Mutational analysis of a minibinder designed against a Secundilactobacillus kimchicus surface layer protein

Target sequence: MKKSVLATLALSAGLVGGLISTQSASAKTTYVSAMPKAFRHTWYRGNQSLRFTAHTWANGVKGQKFAYVAKFKKVIRFKIKGGYEYIPAVNADVPAFVVKHNHLYAKNQQDGWDRYHR

Starting binder sequence: SFRKRIKAMSSVEEILAYIREVLRERAGSPGLKQAASELLSAAVDKIDDPADGYRVLRVVRGV

Predicted structure:
Amino acid sequence: MKKSVLATLALSAGLVGGLISTQSASAKTTYVSAMPKAFRHTWYRGNQSLRFTAHTWANGVKGQKFAYVAKFKKVIRFKIKGGYEYIPAVNADVPAFVVKHNHLYAKNQQDGWDRYHR
Amino acid sequence: SFRKRIKAMSSVEEILAYIREVLRERAGSPGLKQAASELLSAAVDKIDDPADGYRVLRVVRGV
């Protein structure tokens, strides 16, 4: 499998400033170098909190310092029905994440989605 | 370190075989999840093809 300089229609602007995208043998999967802006907020579900920046994922208890912070260089973007899921490749337990309609969805271990709000 | 060893590898198949070997050797040990996480991070950093990066994720997920 030959690696080449990436080229995608949606990623032309993403090549400027350090986003990484490759046109691989699989159209379902790409790398991006950062979580999209829509993710970059603090999100809540009950007593749980999540925060994204471009290159970090943090989680903890609402109202406290984040107990877990992970830094990443690449995010796996995987095509799903109706959009994409984003997986920061930081640990073996990392959820897949989706943002839709101002809510964050994290895939749980039962293949359902845990819904967070801003 | 896992990162050094993965960085020296010449193919995705070699990387995947190495990861599977480490996970098998450490199956049932308390350090398995940390090893899986280090292997995932190192492999994704090394592997240019996102589909192959996703293959690594699939291998380490659920340990």

The target is a surface layer protein A domain-containing protein from Secundilactobacillus kimchicus, possibly a single domain of it. The site combines strand residues, including Thr29, Thr30, Tyr31, Ile76, Phe78 and Ile87, with loop residues at Lys74 and from Ala89 to Pro95. The 63-residue binder meets it with helix 3, helix 4 and the loop between them. All structures and binding outcomes described here are computational estimates, and none has been measured.

Each mutant is made from the template, meaning the best design so far, and compared with it. The starting binder is the initial template.

Ala35→Asp in helix 3 with Tyr54→Arg in helix 4 yields a binder predicted to grip the target far less firmly than the template. Ala35 has no lasting contact with the target, whereas Tyr54 rests against target Phe78. The mutant cannot be placed reliably on the site. A charged arginine may suit that nonpolar neighbour poorly, although aspartate, a weak helix former, could also contribute.

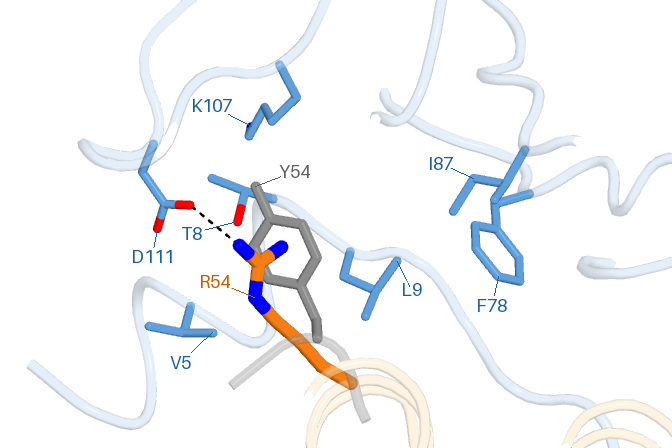
Tyr54→Arg near target Phe78 and Ile87, with the old side chain in gray, the new one in orange and target residues in blue. Dashes in these pictures mark polar contacts in a single prediction; only those that persist from model to model count as bonds in the text.

Judged against the template, Lys33→Leu in helix 3 with Asp49→Ser in the loop confers essentially no change in predicted binding, and neither is kept. Leu33 still lies against target Asp93 but cannot form the lysine's salt bridge. Ser49 gains a backbone hydrogen bond to target Tyr31, which Asp49 only grazes, and binder Arg61 gains a hydrogen bond to the backbone of target Ala92. The gains may offset the loss, or the salt bridge may matter little.

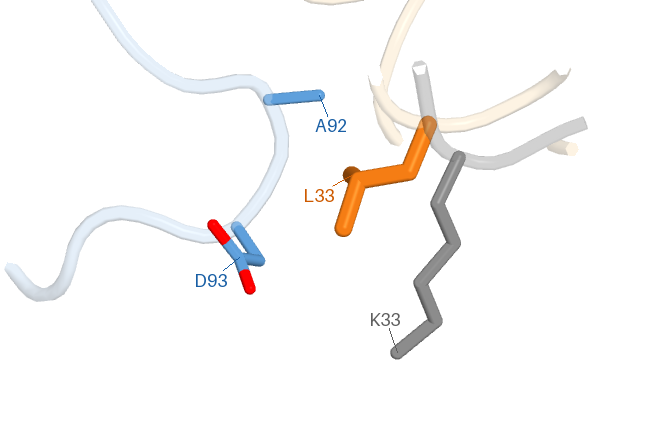
Lys33→Leu beside target Ala92 and Asp93.

The predicted outcome of Leu40→Tyr with Val44→Asp, both in helix 3, is a large loss of target engagement. In the template, Leu40 contacts target Ala89 and Asn91, while Val44 sits among target Tyr31, Lys74 and Ala89. No dependable complex emerges for the mutant. Burying a carboxylate in place of valine is a plausible cause, but the effect of the tyrosine cannot be separated from it.

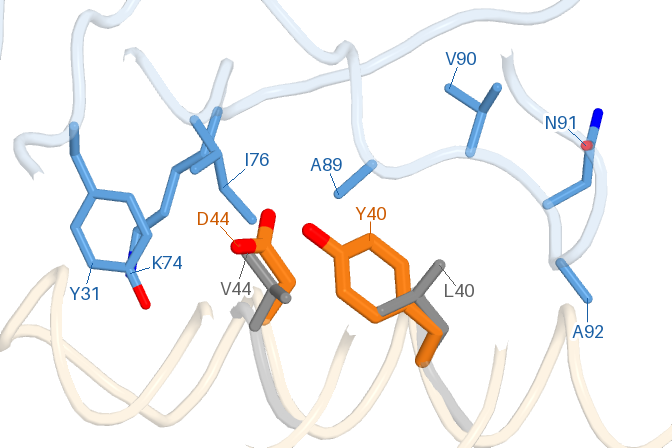
Leu40→Tyr and Val44→Asp overlaid on the template complex, near target Tyr31, Lys74, Ala89 and Asn91.

The binder bearing the loop mutations Ile47→Phe and Asp48→Asn is predicted to underperform the template by a wide margin. Ile47 makes backbone hydrogen bonds to target Tyr31 and Lys74, and Asp48 only brushes Tyr31. The mutant's position on the target is uncertain. Since backbone bonds depend on the shape of the loop, the new side chains may act indirectly by distorting it.

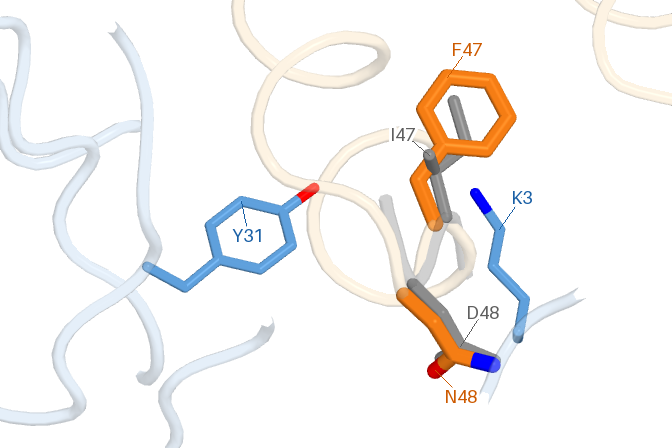
Ile47→Phe and Asp48→Asn overlaid on the template complex, with target Lys3 and Tyr31.

Leu40→Asn with Gly53→Phe yields a binder expected to hold the target much less firmly than the template. Gly53, in helix 4, makes only glancing contact with target Tyr31 and Ile76. Without a trustworthy model of the mutant complex, two explanations remain open: phenylalanine may be too large for that gap, and polar asparagine may replace leucine poorly against target Ala89.

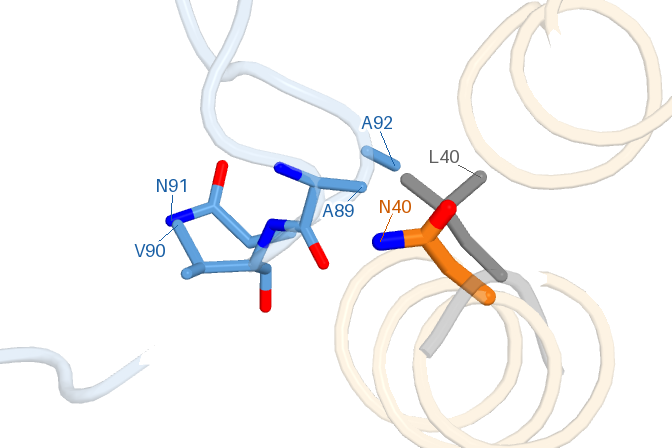
Leu40→Asn overlaid on the template complex, beside target Ala89 to Ala92.

Relative to the template, Tyr54→Thr with Arg61→Lys, both in helix 4, leaves predicted binding about the same, and the pair is not adopted. Thr54 maintains the contact with target Phe78, and Lys61 preserves the hydrogen bond to the backbone of target Val94, although binder Val60 loses contact with target Ala92. An aromatic ring at position 54 thus appears dispensable in this background.

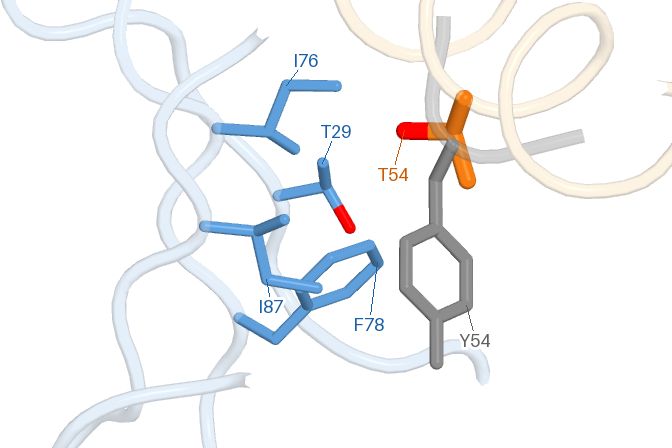
Tyr54→Thr among target Thr29, Ile76, Phe78 and Ile87.

For Val44→Ile with Tyr54→Arg, the computed outcome is a large loss of engagement. The mutant has no well-defined binding mode. Isoleucine adds bulk where Val44 fits against target Tyr31, Lys74 and Ala89, and arginine again brings charge toward target Phe78. Its presence in two poor mutants casts suspicion on Arg54, though neither tests it alone.

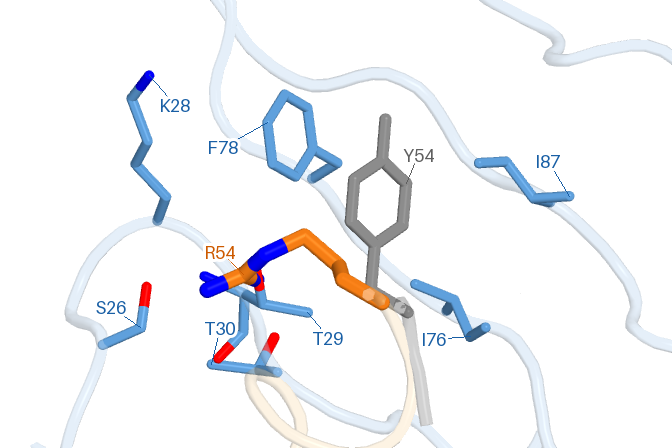
Tyr54→Arg overlaid on the template complex, near target Thr29, Ile76, Phe78 and Ile87.

The binder bearing Ser41→Ala in helix 3, Asp49→Glu in the loop and Ala51→Val in helix 4 underperforms the template in the predictions. All three positions are marginal before and after mutation, with 41 skimming target Ala89, 49 skimming Tyr31, and 51 near Ser26 and Thr29. Valine also reaches target Ala25, but only lightly. Binder Asp45 loses its backbone hydrogen bond to target Lys74, which may account for the decline.

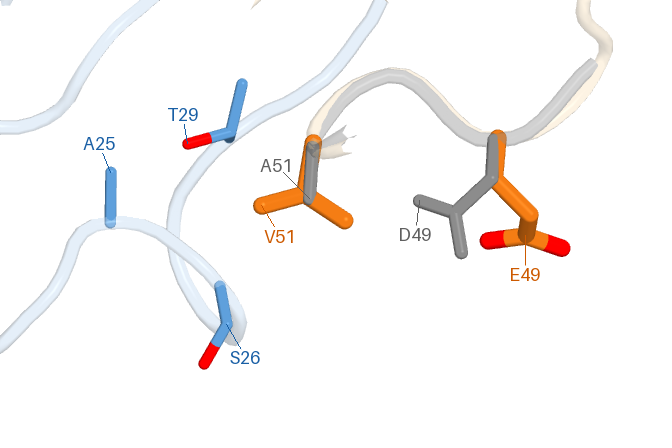
Ala51→Val and Asp49→Glu near target Ala25, Ser26 and Thr29, with the template overlaid on the mutant complex.

Combining Ser41→Ile, Asp45→Glu and Gly53→Trp yields a binder modelled to grip far less firmly than the template. Ser41 is peripheral, and Asp45, in helix 3, makes a backbone bond to target Lys74 that glutamate could in principle retain. The mutant is not placed with any certainty. Tryptophan may crowd target Tyr31 and Ile76, as proposed for phenylalanine at the same position.

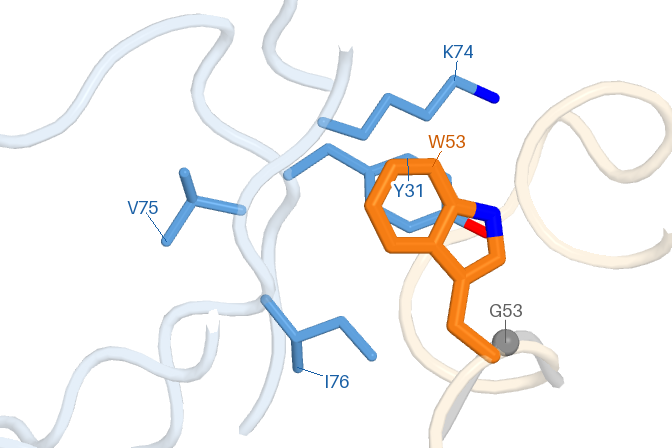
Gly53→Trp overlaid on the template complex, near target Tyr31, Lys74 and Ile76.

Judged against the template, Pro50→Ala with Arg61→Gln, both in helix 4, confers improved predicted binding. Ala50 lies along target Thr29, Thr30 and Tyr31 just as proline does, and neutral Gln61 retains the hydrogen bond to the backbone of target Val94. These unchanged contacts do not explain the gain. Both mutations are carried forward in the new template.

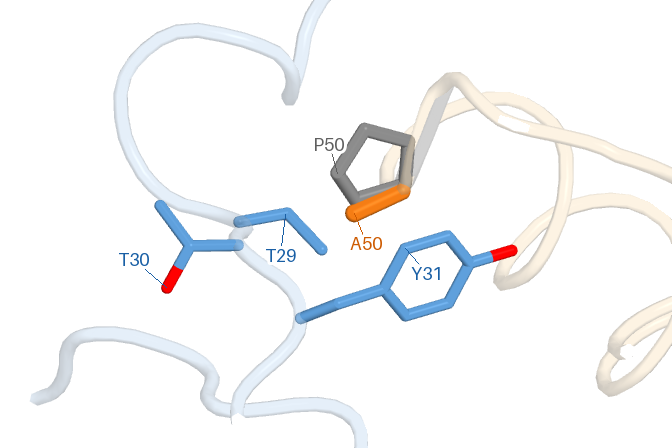
Pro50→Ala against target Thr29, Thr30 and Tyr31, with the template overlaid on the mutant complex.

The expected result of Leu40→Ile, Asp49→Glu and Asp52→Glu is a steep loss of engagement. Of the original residues, Leu40 is the one seated on the target, at Ala89 and Asn91; Asp52, in helix 4, has no stable contact. The mutant gives no reliable complex. Isoleucine branches closer to the backbone than leucine and may fit this surface less well, but the glutamates could share responsibility.

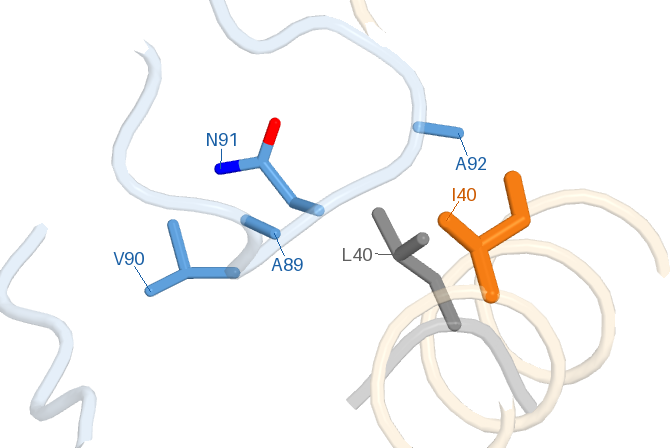
Leu40→Ile overlaid on the template complex, beside target Ala89 to Ala92.

The binder bearing Ser37→Ala and Ala50→Arg is predicted to fall far short of the template. Ser37, in helix 3, contacts target Asn91 and hydrogen bonds to the backbone of Ala92, and alanine lacks the hydroxyl for that bond. Arginine may also be too long for the place Ala50 occupies against target Thr29 to Tyr31. The mutant's placement is too uncertain to distinguish these causes.

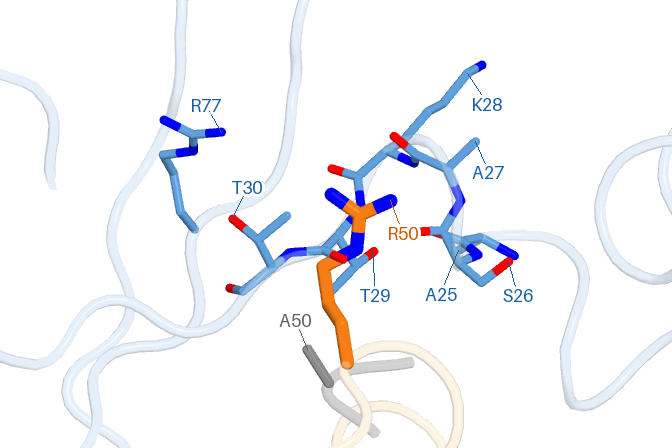
Ala50→Arg overlaid on the template complex, near target Ala25 to Thr30 and Arg77.

Tyr54→Phe with the reversion Gln61→Arg yields a binder with a much weaker predicted grip than the template. In this template, Tyr54 nestles among target Thr29, Ile76, Phe78 and Ile87, and Gln61 bonds to the backbone of target Val94. No convincing complex is obtained, and the contacts offer little explanation. The lost hydroxyl, a group that Thr54 also carries, may matter, or the reversion may undo a benefit of glutamine.

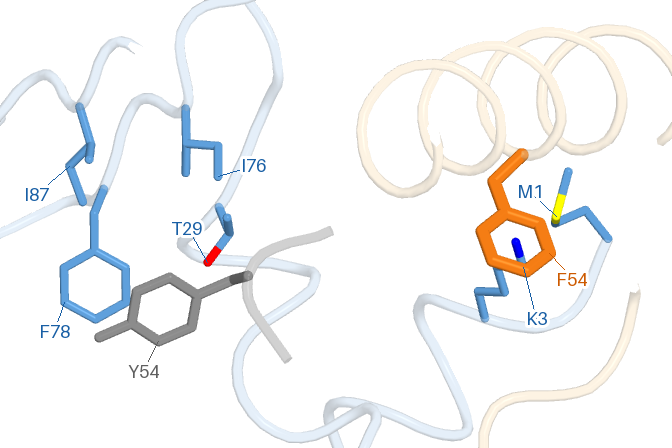
Tyr54→Phe overlaid on the template complex, among target Thr29, Ile76, Phe78 and Ile87.

Compared with the template, the combination of Lys33→Glu, Tyr54→Ser and Gln61→Glu confers greatly diminished predicted binding. The mutant's contacts cannot be assigned reliably. Glu33 would put a like charge beside target Asp93, where lysine forms a salt bridge, and serine would cover little of the patch beneath Tyr54. Glu61, unlike glutamine, could not donate a side-chain hydrogen bond to the target backbone. Any of these may contribute.

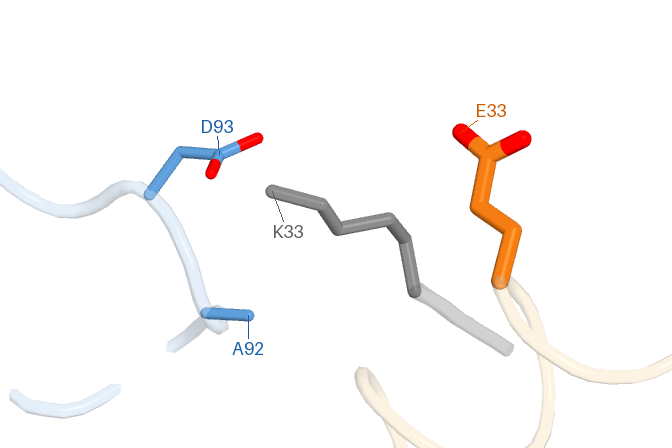
Lys33→Glu overlaid on the template complex, beside target Ala92 and Asp93.

The modelled outcome of Ser37→Asp, Ile47→Val and Ala50→Ser is a large loss of engagement. All three template residues contact the target: Ser37 at Asn91 and Ala92, Ile47 at Tyr31 and Lys74, and Ala50 along Thr29 to Tyr31. The mutant has no clear bound position. Aspartate may be a poor substitute for the serine hydroxyl, while valine could reshape the loop and Ser50 adds polarity at a close contact.

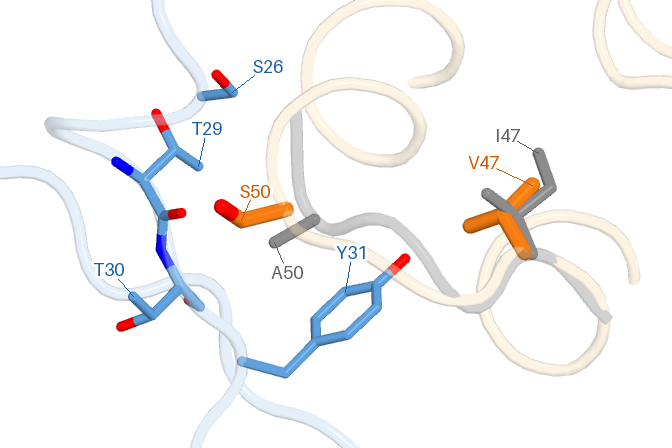
Ala50→Ser and Ile47→Val overlaid on the template complex, near target Thr29, Thr30 and Tyr31.

The binder bearing Leu40→Phe, Gly53→Ala and the reversion Ala50→Pro is predicted to outperform the template. Phe40 lies against target Ile87 and Ala89, whereas leucine meets Ala89 and Asn91. The Ala53 methyl group settles onto target Tyr31 and Ile76, which glycine scarcely reaches, and Pro50 keeps the contacts of alanine.

The binder also shifts on the site. Its Leu57 gains contact with target Pro95, while Ser37 no longer rests on target Asn91, Val44 no longer rests on target Tyr31, and Gln61 loses its bond to target Val94. Better nonpolar packing plausibly outweighs these losses, although no single mutation can be credited. This mutant becomes the template.

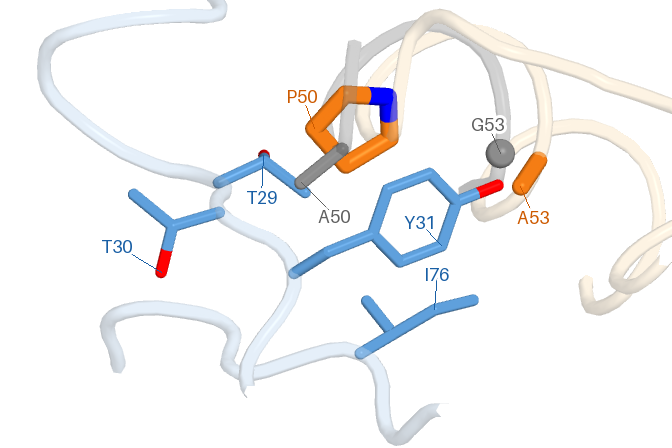
Ala50→Pro and Gly53→Ala with target Thr29, Thr30, Tyr31 and Ile76.

Introducing Lys33→Gln, Phe40→Met and Leu57→Met yields a binder computed to grip far less firmly than the template. Gln33 loses the salt bridge and only grazes target Ala92 and Asp93. Met40 exchanges target Ile87 for Asn91, Met57 in helix 4 keeps target Ile87 but loses Pro95, and binder Ala53 parts from target Ile76. Binder Ser37 regains target Asn91, and Gln61 bonds to the backbone of target Ala92 and Val94, but these polar contacts apparently do not compensate. The template is retained.

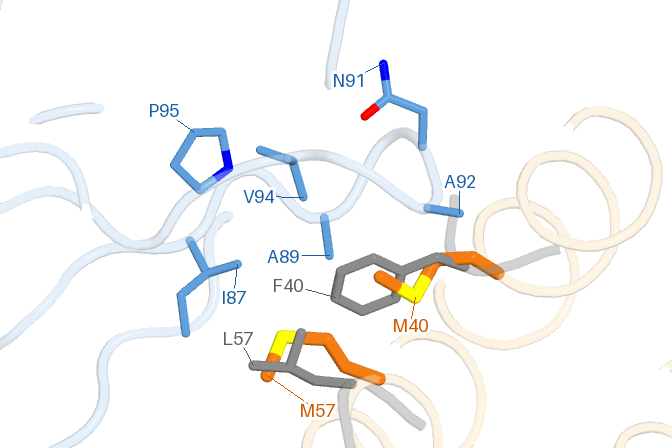
Phe40→Met and Leu57→Met near target Ile87, Ala89, Asn91 and Pro95.

The best design overall carries Leu40→Phe, Gly53→Ala and Arg61→Gln relative to the starting binder. It is predicted to bind far better than that binder, and its interface is modelled with confidence.

Final binder sequence: SFRKRIKAMSSVEEILAYIREVLRERAGSPGLKQAASELFSAAVDKIDDPADAYRVLRVVQGV

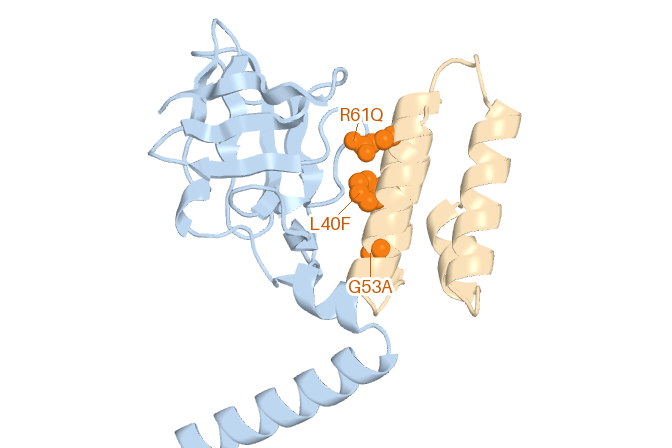
The final complex, with the target in pale blue, the binder in pale orange and side chains that differ from the start as orange spheres.

The predictions favor a closely fitted, largely nonpolar binder face: phenylalanine at 40 against target Ile87 and Ala89, valine at 44 against Ala89, proline or alanine at 50 along Thr29 to Tyr31, and alanine at 53 against Tyr31 and Ile76. Tyrosine at 54 covers the patch around target Phe78, with threonine tolerated in the starting background, while binder Leu57 and Val60 extend the face to target Pro95 and Ala92. Around this core, the favored design keeps backbone hydrogen bonds from Val44 and Ile47 to target Tyr31 and Lys74, a serine at 37 bonded to the backbone of target Ala92, and a lysine at 33 paired with target Asp93, although leucine is tolerated there in one mutant.

The predictions argue against large aromatic residues at 53, arginine at 50 or 54, acidic residues at 33, 37 or 44, and replacement of Ile47. Hydrophobicity alone may not suffice at 40, where mutants carrying isoleucine or methionine fare poorly. Because every mutant combines several mutations, each of these preferences is an inference about the individual position.